# Binder Side Chains Across the HxsD Interface

The target was the His-Xaa-Ser system protein HxsD from *Pseudomonas*.

Target sequence: MIHEITARMDSKMSWDLSITLDSGIYSLSVVQRVVYALASLLNISVQRSEAVIILYIVPTSLAGEGPTLGFDAARELVQRNLTDFALREEIHRETSGLREIIASAALRGAGI

Starting binder sequence: SKKLSKEEYAEVLIELFKNLARLEAMYEKVPYLSPEEKKELIEEYEELKKEVAEFVKLVEENS

Computed backbone of the complex, before any changes:
Amino acid sequence: MIHEITARMDSKMSWDLSITLDSGIYSLSVVQRVVYALASLLNISVQRSEAVIILYIVPTSLAGEGPTLGFDAARELVQRNLTDFALREEIHRETSGLREIIASAALRGAGI
Amino acid sequence: SKKLSKEEYAEVLIELFKNLARLEAMYEKVPYLSPEEKKELIEEYEELKKEVAEFVKLVEENS
């Protein structure tokens, strides 16, 4: 679950974005995958505390040019990638668990 | 009081592992799937969970 989204607009026609995530729902691994996936478009700094992960996001830019990606597009892109990579991790975790359950049951059930 | 032969038991196991392997092969692709493909994948995964739960109950009832 995303706890909070805040944004600030710079007087130089740029922006920054802060997203606070529940660390019980979003693992550091998911966050790192998002950072890597979006590195060409966004500079994302990650701060981790015990209960939350905070993302500090600014657009990448070329020297002397405005941001490469607008605020609304960046917010949507980060949120979509968080959801997608979290789903991937959830499915990976659940299938690993199912494999263990099936294998355990198979070993017990040889005499059916 | 349903009983499975060794052959039927093996067939169920093979099918469960086949379905699981297919889902495992797809999970790395999840961020690149269409919304429709994601929905289908989630539905298949939920169905597999039910099938596994039924298999576990069958094993427990016959052990």

Both the complexes and the binding outcomes described here were computed from models of target and binder; none was measured.

## The D84 to R88 corner

The first variant carried P31K, near the end of the binder's helix 1. In the starting design, which served as the first template, P31 lay against the target's D84, F85 and R88. The edit exchanged a compact, nonpolar side chain for a long, positively charged one.

The variant was predicted to bind more weakly than the template, so P31 was kept. K31 retained only a marginal contact with D84. Nearby, the binder's E28 formed a salt bridge with R88 and V30 moved against D84, but these gains apparently did not make up for the lost packing around F85 and R88.

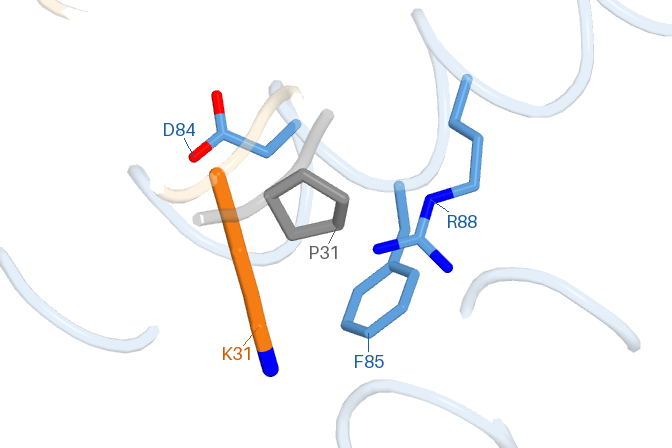
P31K, with the old side chain in gray, the new one in orange and the target's D84, F85 and R88 in blue. Throughout, dashed lines are the polar contacts of just the one model drawn; the text follows the consensus of the predictions, so the two can differ.

## The R108 end

The next variant carried E60D, near the end of the binder's helix 2. E60 had no steady contact with the target. The edit kept the negative charge but shortened the side chain by one carbon.

A predicted gain over the template followed, and E60D was carried forward. D60 formed a salt bridge with the target's R108, a pairing of opposite charges that E60 had not made. This new contact probably contributed to the improvement.

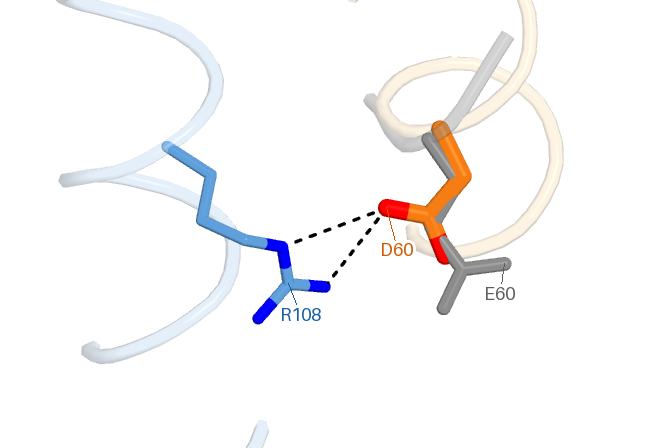
E60D beside the target's R108.

## Around E94 and R88

Y45L was then made on the template containing E60D. Y45, in the middle of helix 2, hydrogen-bonded to the target's E94 and lay against it. Leucine removed both the aromatic ring and the hydroxyl group.

Despite the loss of that hydrogen bond, the variant was predicted to bind more tightly than the template, and Y45L was adopted. L45 still rested against E94, while the binder's K49 now formed a salt bridge with the same residue. P31 also touched D84, although E24 lost its contact with T95 and the binder's E46 came near E94, placing two negative charges close together. A plausible reading is that the smaller nonpolar side chain suited this site and left E94 to K49.

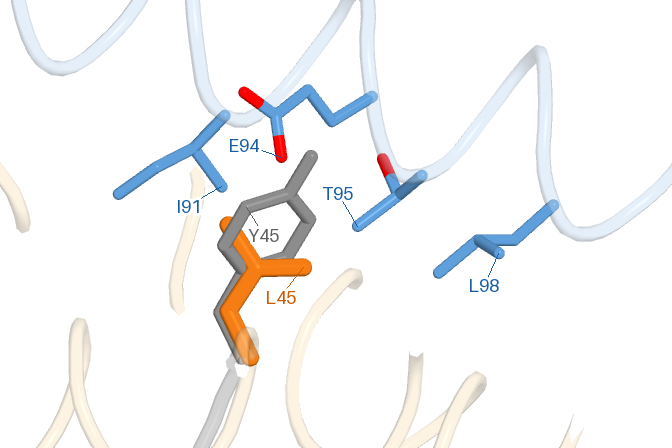
Y45L with the target's I91, E94, T95 and L98.

Y27N followed, on the template with E60D + Y45L. Y27 sat on helix 1, against the target's R88 and H92. Asparagine is smaller and lacks the ring, but it can hydrogen-bond through its side chain.

The edit was predicted to strengthen binding relative to the template, and it was retained. The side chain of N27 hydrogen-bonded to the backbone of R88 and lay against R88 and I91. The backbone of the binder's E28 also hydrogen-bonded to R88, E24 regained its contact with T95, and V30 touched D84; P31 lost its contacts with D84 and R88. The compact, polar side chain probably suited the exposed backbone of R88 better than the bulky ring did.

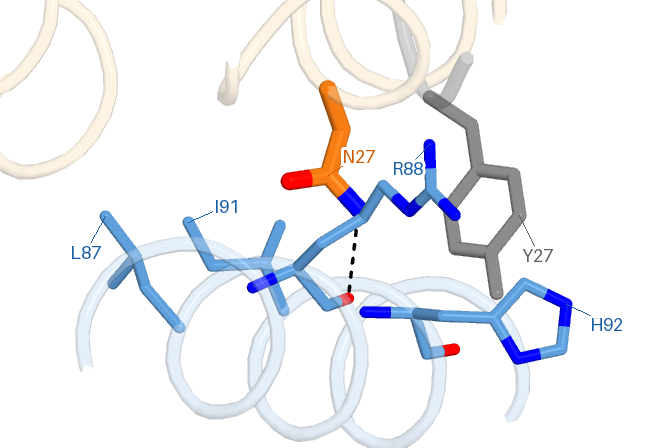
Y27N with the target's L87, R88, I91 and H92.

Position 45 was revisited with L45K. In the template, now E60D + Y45L + Y27N, L45 lay against the target's I91 and E94. Lysine offered a positive charge to an acidic neighborhood.

Predicted binding was reduced relative to the template, and L45 stayed. This happened even though K45 formed salt bridges with E90 and E94 and kept its contacts with I91 and E94. Elsewhere, the binder's F17 no longer touched R99. One inference is that placing a charged group beside I91 cost more than the new pairings returned, which also fits the earlier preference for leucine over tyrosine here.

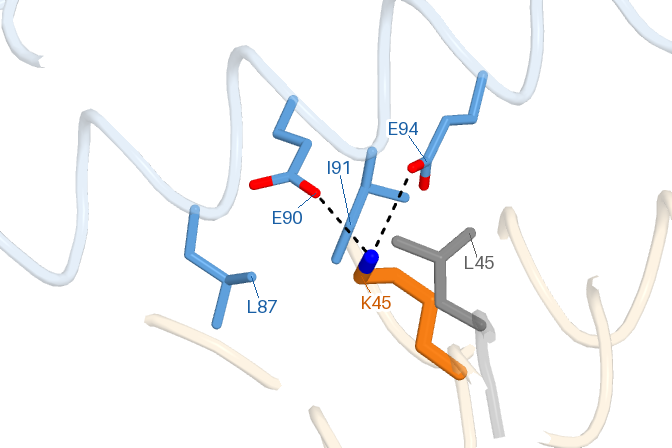
L45K with the target's L87, E90, I91 and E94, the old binder being laid onto the new pose.

A25I tested a helix 1 position at which A25 made no steady contact with the target. Isoleucine is larger and more hydrophobic.

Predicted binding was unchanged from the template, which kept its alanine. I25 found no steady partner on the target either, which may be why the added bulk made little difference.

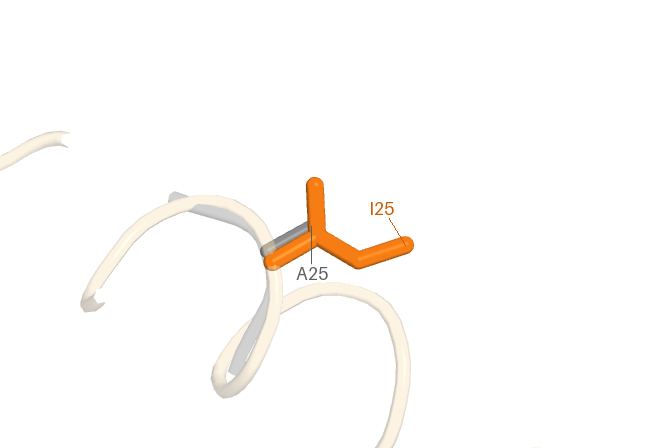
A25I, where no target residue is close enough to be drawn.

## The A105 to A110 segment

In the Y9L variant, the edit fell near the beginning of helix 1. The side chain of Y9 hydrogen-bonded to the backbone of the target's A105, A106 and G109, and its ring rested on A106 and G109. Leucine could not form those hydrogen bonds.

The variant was nevertheless expected to bind about as well as the template, and Y9 remained. L9 made only light contact with A106, G109 and A110. The contacts do not explain why so large a change in bonding left the prediction level.

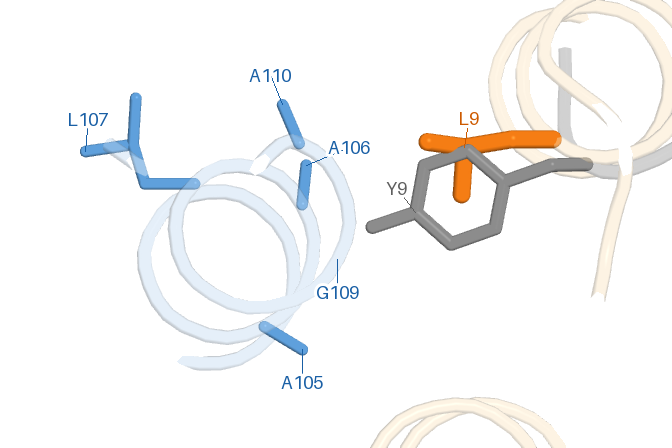
Y9L with the target's A105, A106, L107, G109 and A110.

## The D84 to H92 stretch

K38L changed a residue near the start of helix 2. K38 formed a salt bridge with the target's D84 and also lay against L87. Leucine retained some hydrophobic character but lost the positive charge.

This edit was expected to reduce affinity by a large margin relative to the template, so K38 was kept. L38 made only slight contact with D84 and L87. The likeliest reason is that D84 lost its oppositely charged partner and a nonpolar side chain could not replace it.

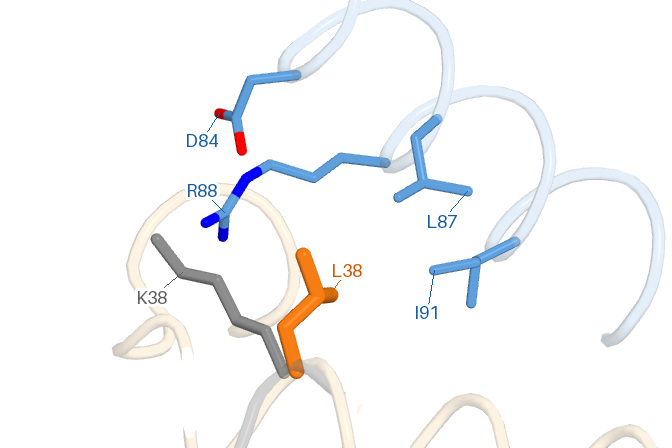
K38L with the target's D84, L87, R88 and I91, the old binder being laid onto the new pose.

N27R returned to helix 1. N27 hydrogen-bonded to the backbone of the target's R88 and touched R88 and I91. Arginine made the position both longer and positively charged.

Compared with the template, the variant showed a predicted loss, and N27 was retained. R27 lay against R88, I91 and H92 and hydrogen-bonded to H92, but no longer to the backbone of R88. The binder's E28 exchanged its backbone hydrogen bond to R88 for a salt bridge with it, K38 came close to the like-charged R80, and K49 touched E94. P31 lost F85, and L45 lost I91. Arginine's size and its charge beside R88 were probably both unfavorable.

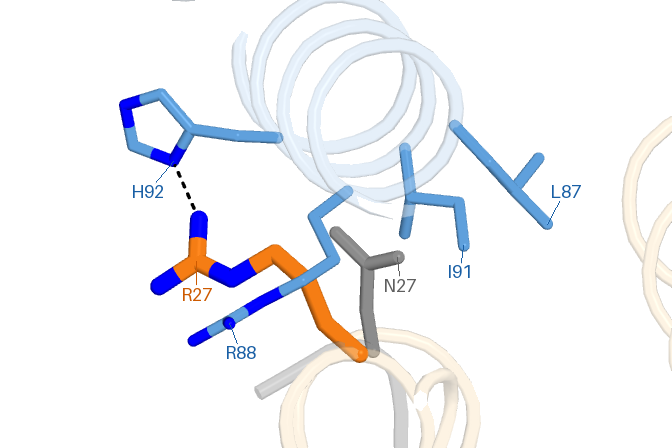
N27R with the target's L87, R88, I91 and H92.

## The R108 end and its neighbors

S63Q altered the binder's last residue, which lies in a loop. S63 touched the target's R108 only lightly, and glutamine offered a longer polar side chain.

Predicted binding was indistinguishable from that of the template, and S63 stayed. Q63 made the same slight contact with R108, so the extra length seems to have added little.

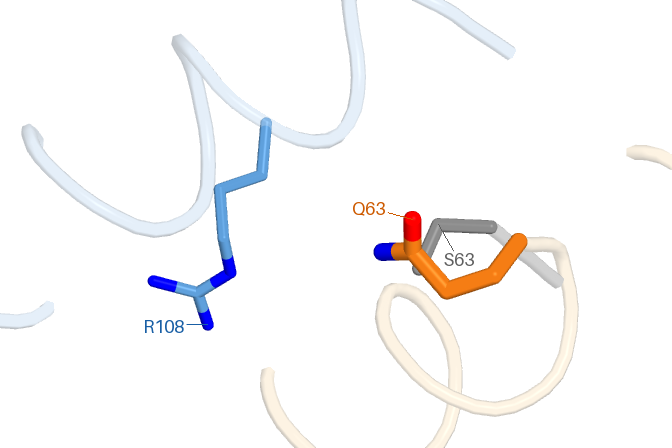
S63Q beside the target's R108.

V59T lay one residue before D60 on helix 2. V59 rested on the target's R108, and threonine kept a similar size while adding a hydroxyl group.

Relative to the template, no change in affinity was predicted, and V59 was kept. T59 touched both A105 and R108. The binder's K6, Y9 and N62 gained contacts with I112, while Y9 lost its hydrogen bond to the backbone of A106 and its packing there. The similar sizes of valine and threonine may explain why the position tolerated the edit.

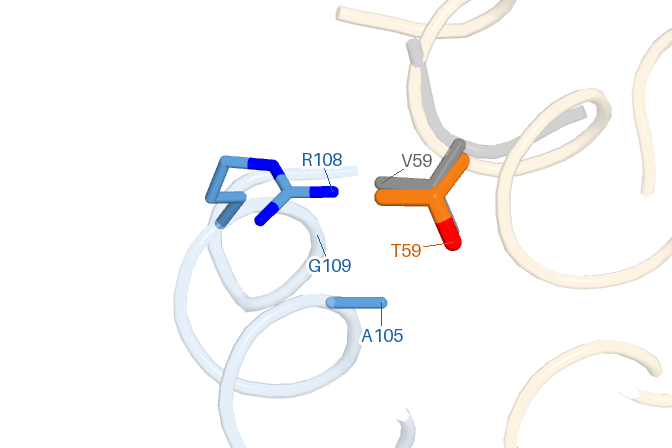
V59T with the target's A105, R108 and G109.

## The L98 to A106 stretch

With L48I, the edit was a change of shape rather than polarity. L48, on helix 2, lay against the target's L98.

The predicted affinity matched the template's, which was left as it was. I48 touched L98 more lightly, but the binder's L20 now rested on L98, and E24 hydrogen-bonded to T95. These neighboring contacts may have compensated for the weaker one.

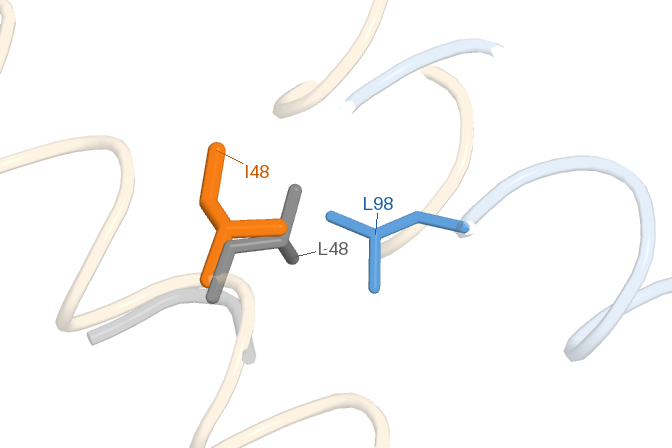
L48I beside the target's L98.

F55Q replaced an aromatic ring on helix 2 with a polar side chain. F55 rested on the target's A105.

Binding was predicted to be no different from the template's, and F55 remained. Q55 had no steady contact with the target, and Y9 lost both its hydrogen bond to the backbone of A106 and its packing there. L20 gained L98, but the contacts give no clear account of the level result.

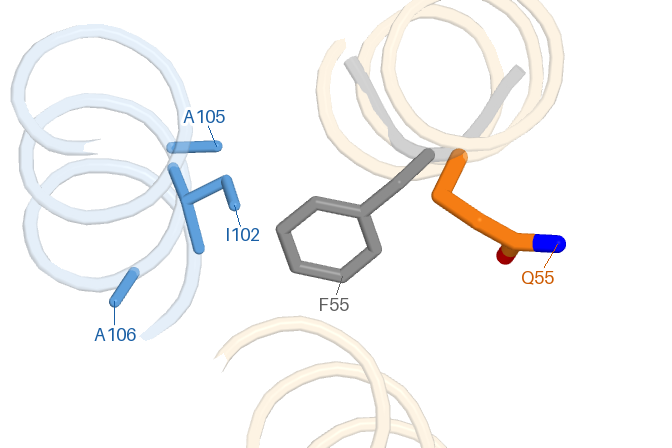
F55Q with the target's I102, A105 and A106.

F17Y added a hydroxyl group to a helix 1 ring that lay against the target's R99 and I102.

The prediction again matched the template, so F17 was kept. Y17 still rested on I102 but lost R99, and Y9 no longer packed against A106. Keeping an aromatic ring on I102 may have preserved the part of this contact that mattered most.

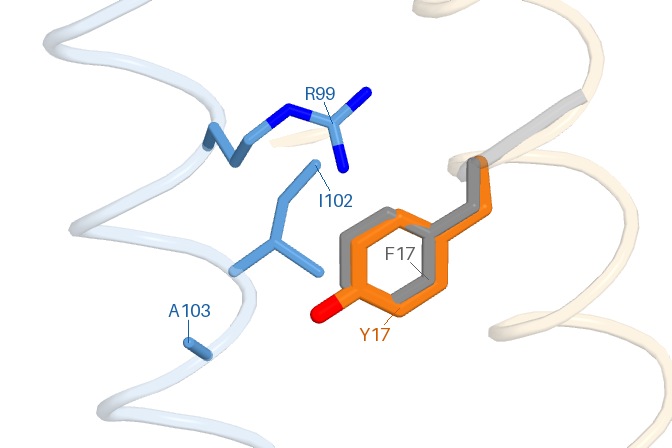
F17Y with the target's R99, I102 and A103.

## From E94 to R108

K49R exchanged one positively charged residue for another on helix 2. K49 formed a salt bridge with the target's E94 and lay against L98.

Predicted binding held at the template's level, and K49 stayed. R49 kept L98 but not the salt bridge, while the binder's E46 was no longer close to E94. The retained packing on L98 may have been enough to hold the prediction steady.

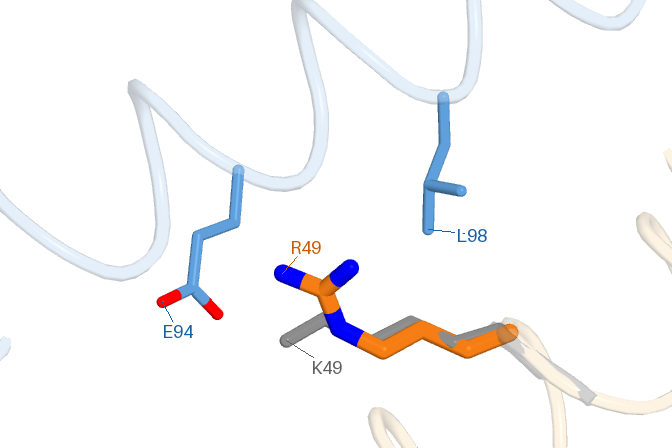
K49R with the target's E94 and L98.

V56T placed a hydroxyl group on helix 2 where V56 made only light contact with the target's I101, A105 and R108.

The variant was predicted to bind as tightly as the template, which remained in place. T56 made the same light contacts, consistent with the close match in size between the two side chains.

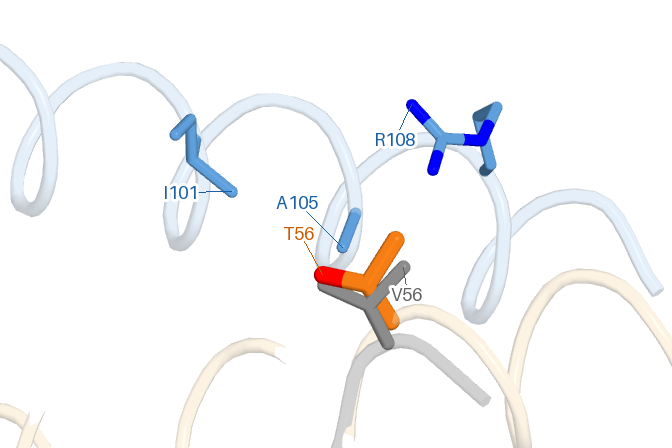
V56T with the target's I101, A105 and R108.

D60W tested the position that had earlier changed from glutamate to aspartate. D60 formed a salt bridge with the target's R108; tryptophan replaced that charge with a large aromatic surface.

No predicted gain or loss appeared against the template, and D60 was retained. W60 lay against R108. Aromatic packing on arginine's long side chain could plausibly have stood in for the salt bridge.

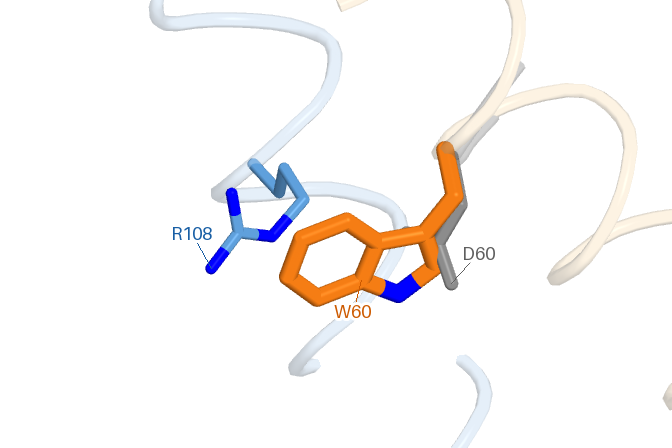
D60W beside the target's R108.

K49Q removed the charge at position 49, where K49 paired with the target's E94 and touched L98.

Predicted affinity was again on a par with the template's, and K49 was kept. Q49 hydrogen-bonded to E94 and still lay against L98, while E46 was no longer close to E94. As with arginine, the shared contact with L98 may explain the tolerance.

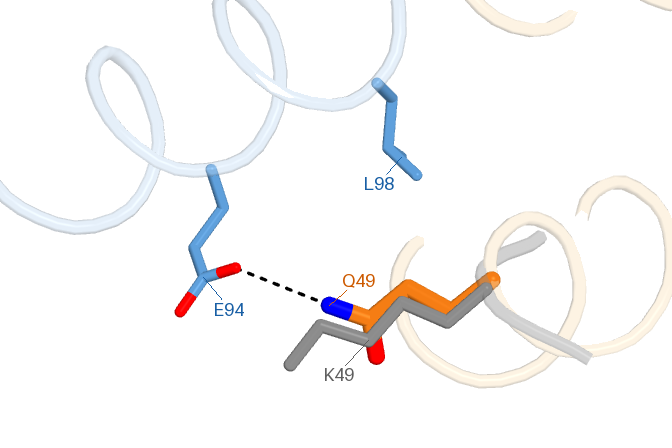
K49Q with the target's E94 and L98.

## The assembled interface

The best design overall was the template carrying E60D + Y45L + Y27N, with a large predicted gain over the starting design.

Final binder sequence: SKKLSKEEYAEVLIELFKNLARLEAMNEKVPYLSPEEKKELIEELEELKKEVAEFVKLVDENS

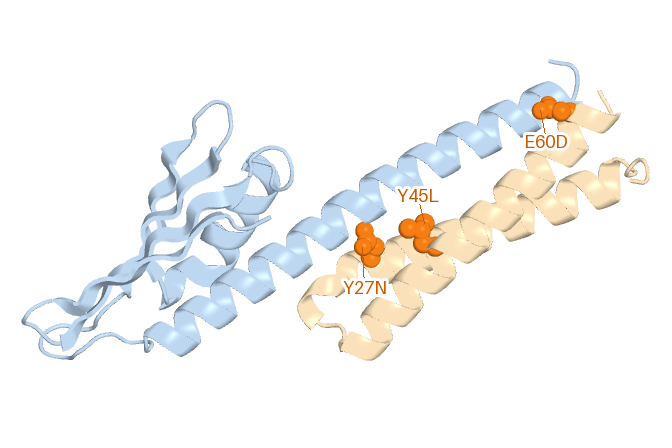
The whole final complex, with the target in pale blue, the binder in pale orange and the side chains that differ from the start as orange spheres.

## What this target wants from a binder

The predictions favor a binder whose two helices meet different needs along the target. The clearest charge requirement is at position 38, where lysine faces the target's D84; a nonpolar replacement there should be avoided. At position 31, compact, nonpolar proline is favored over lysine beside F85.

Position 27 favors a small polar side chain that can hydrogen-bond to the backbone of R88. Both tyrosine and arginine were predicted to be poorer, although each could reach H92. Position 45 favors leucine beside I91 and E94, since neither tyrosine's hydrogen bond nor lysine's salt bridges gave a better prediction. A new polar contact is therefore not automatically an improvement.

At position 60, contact with R108 appears useful, whether through aspartate's charge or tryptophan's ring, while glutamate, which made no steady contact, was predicted to be poorer. Position 49 accepts lysine, arginine or glutamine, all of which keep contact with L98, so its salt bridge with E94 does not appear essential.

Other positions were more permissive. Single edits at 9, 17, 48, 55 and 59 left the prediction level even when contacts changed, but that does not show that several could be combined safely. Positions 25, 56 and 63, with little or no contact with the target, offered no predicted benefit from the replacements tried. The predictions thus favor protecting K38, P31, N27 and L45 first, and keeping a side chain at position 60 that engages R108.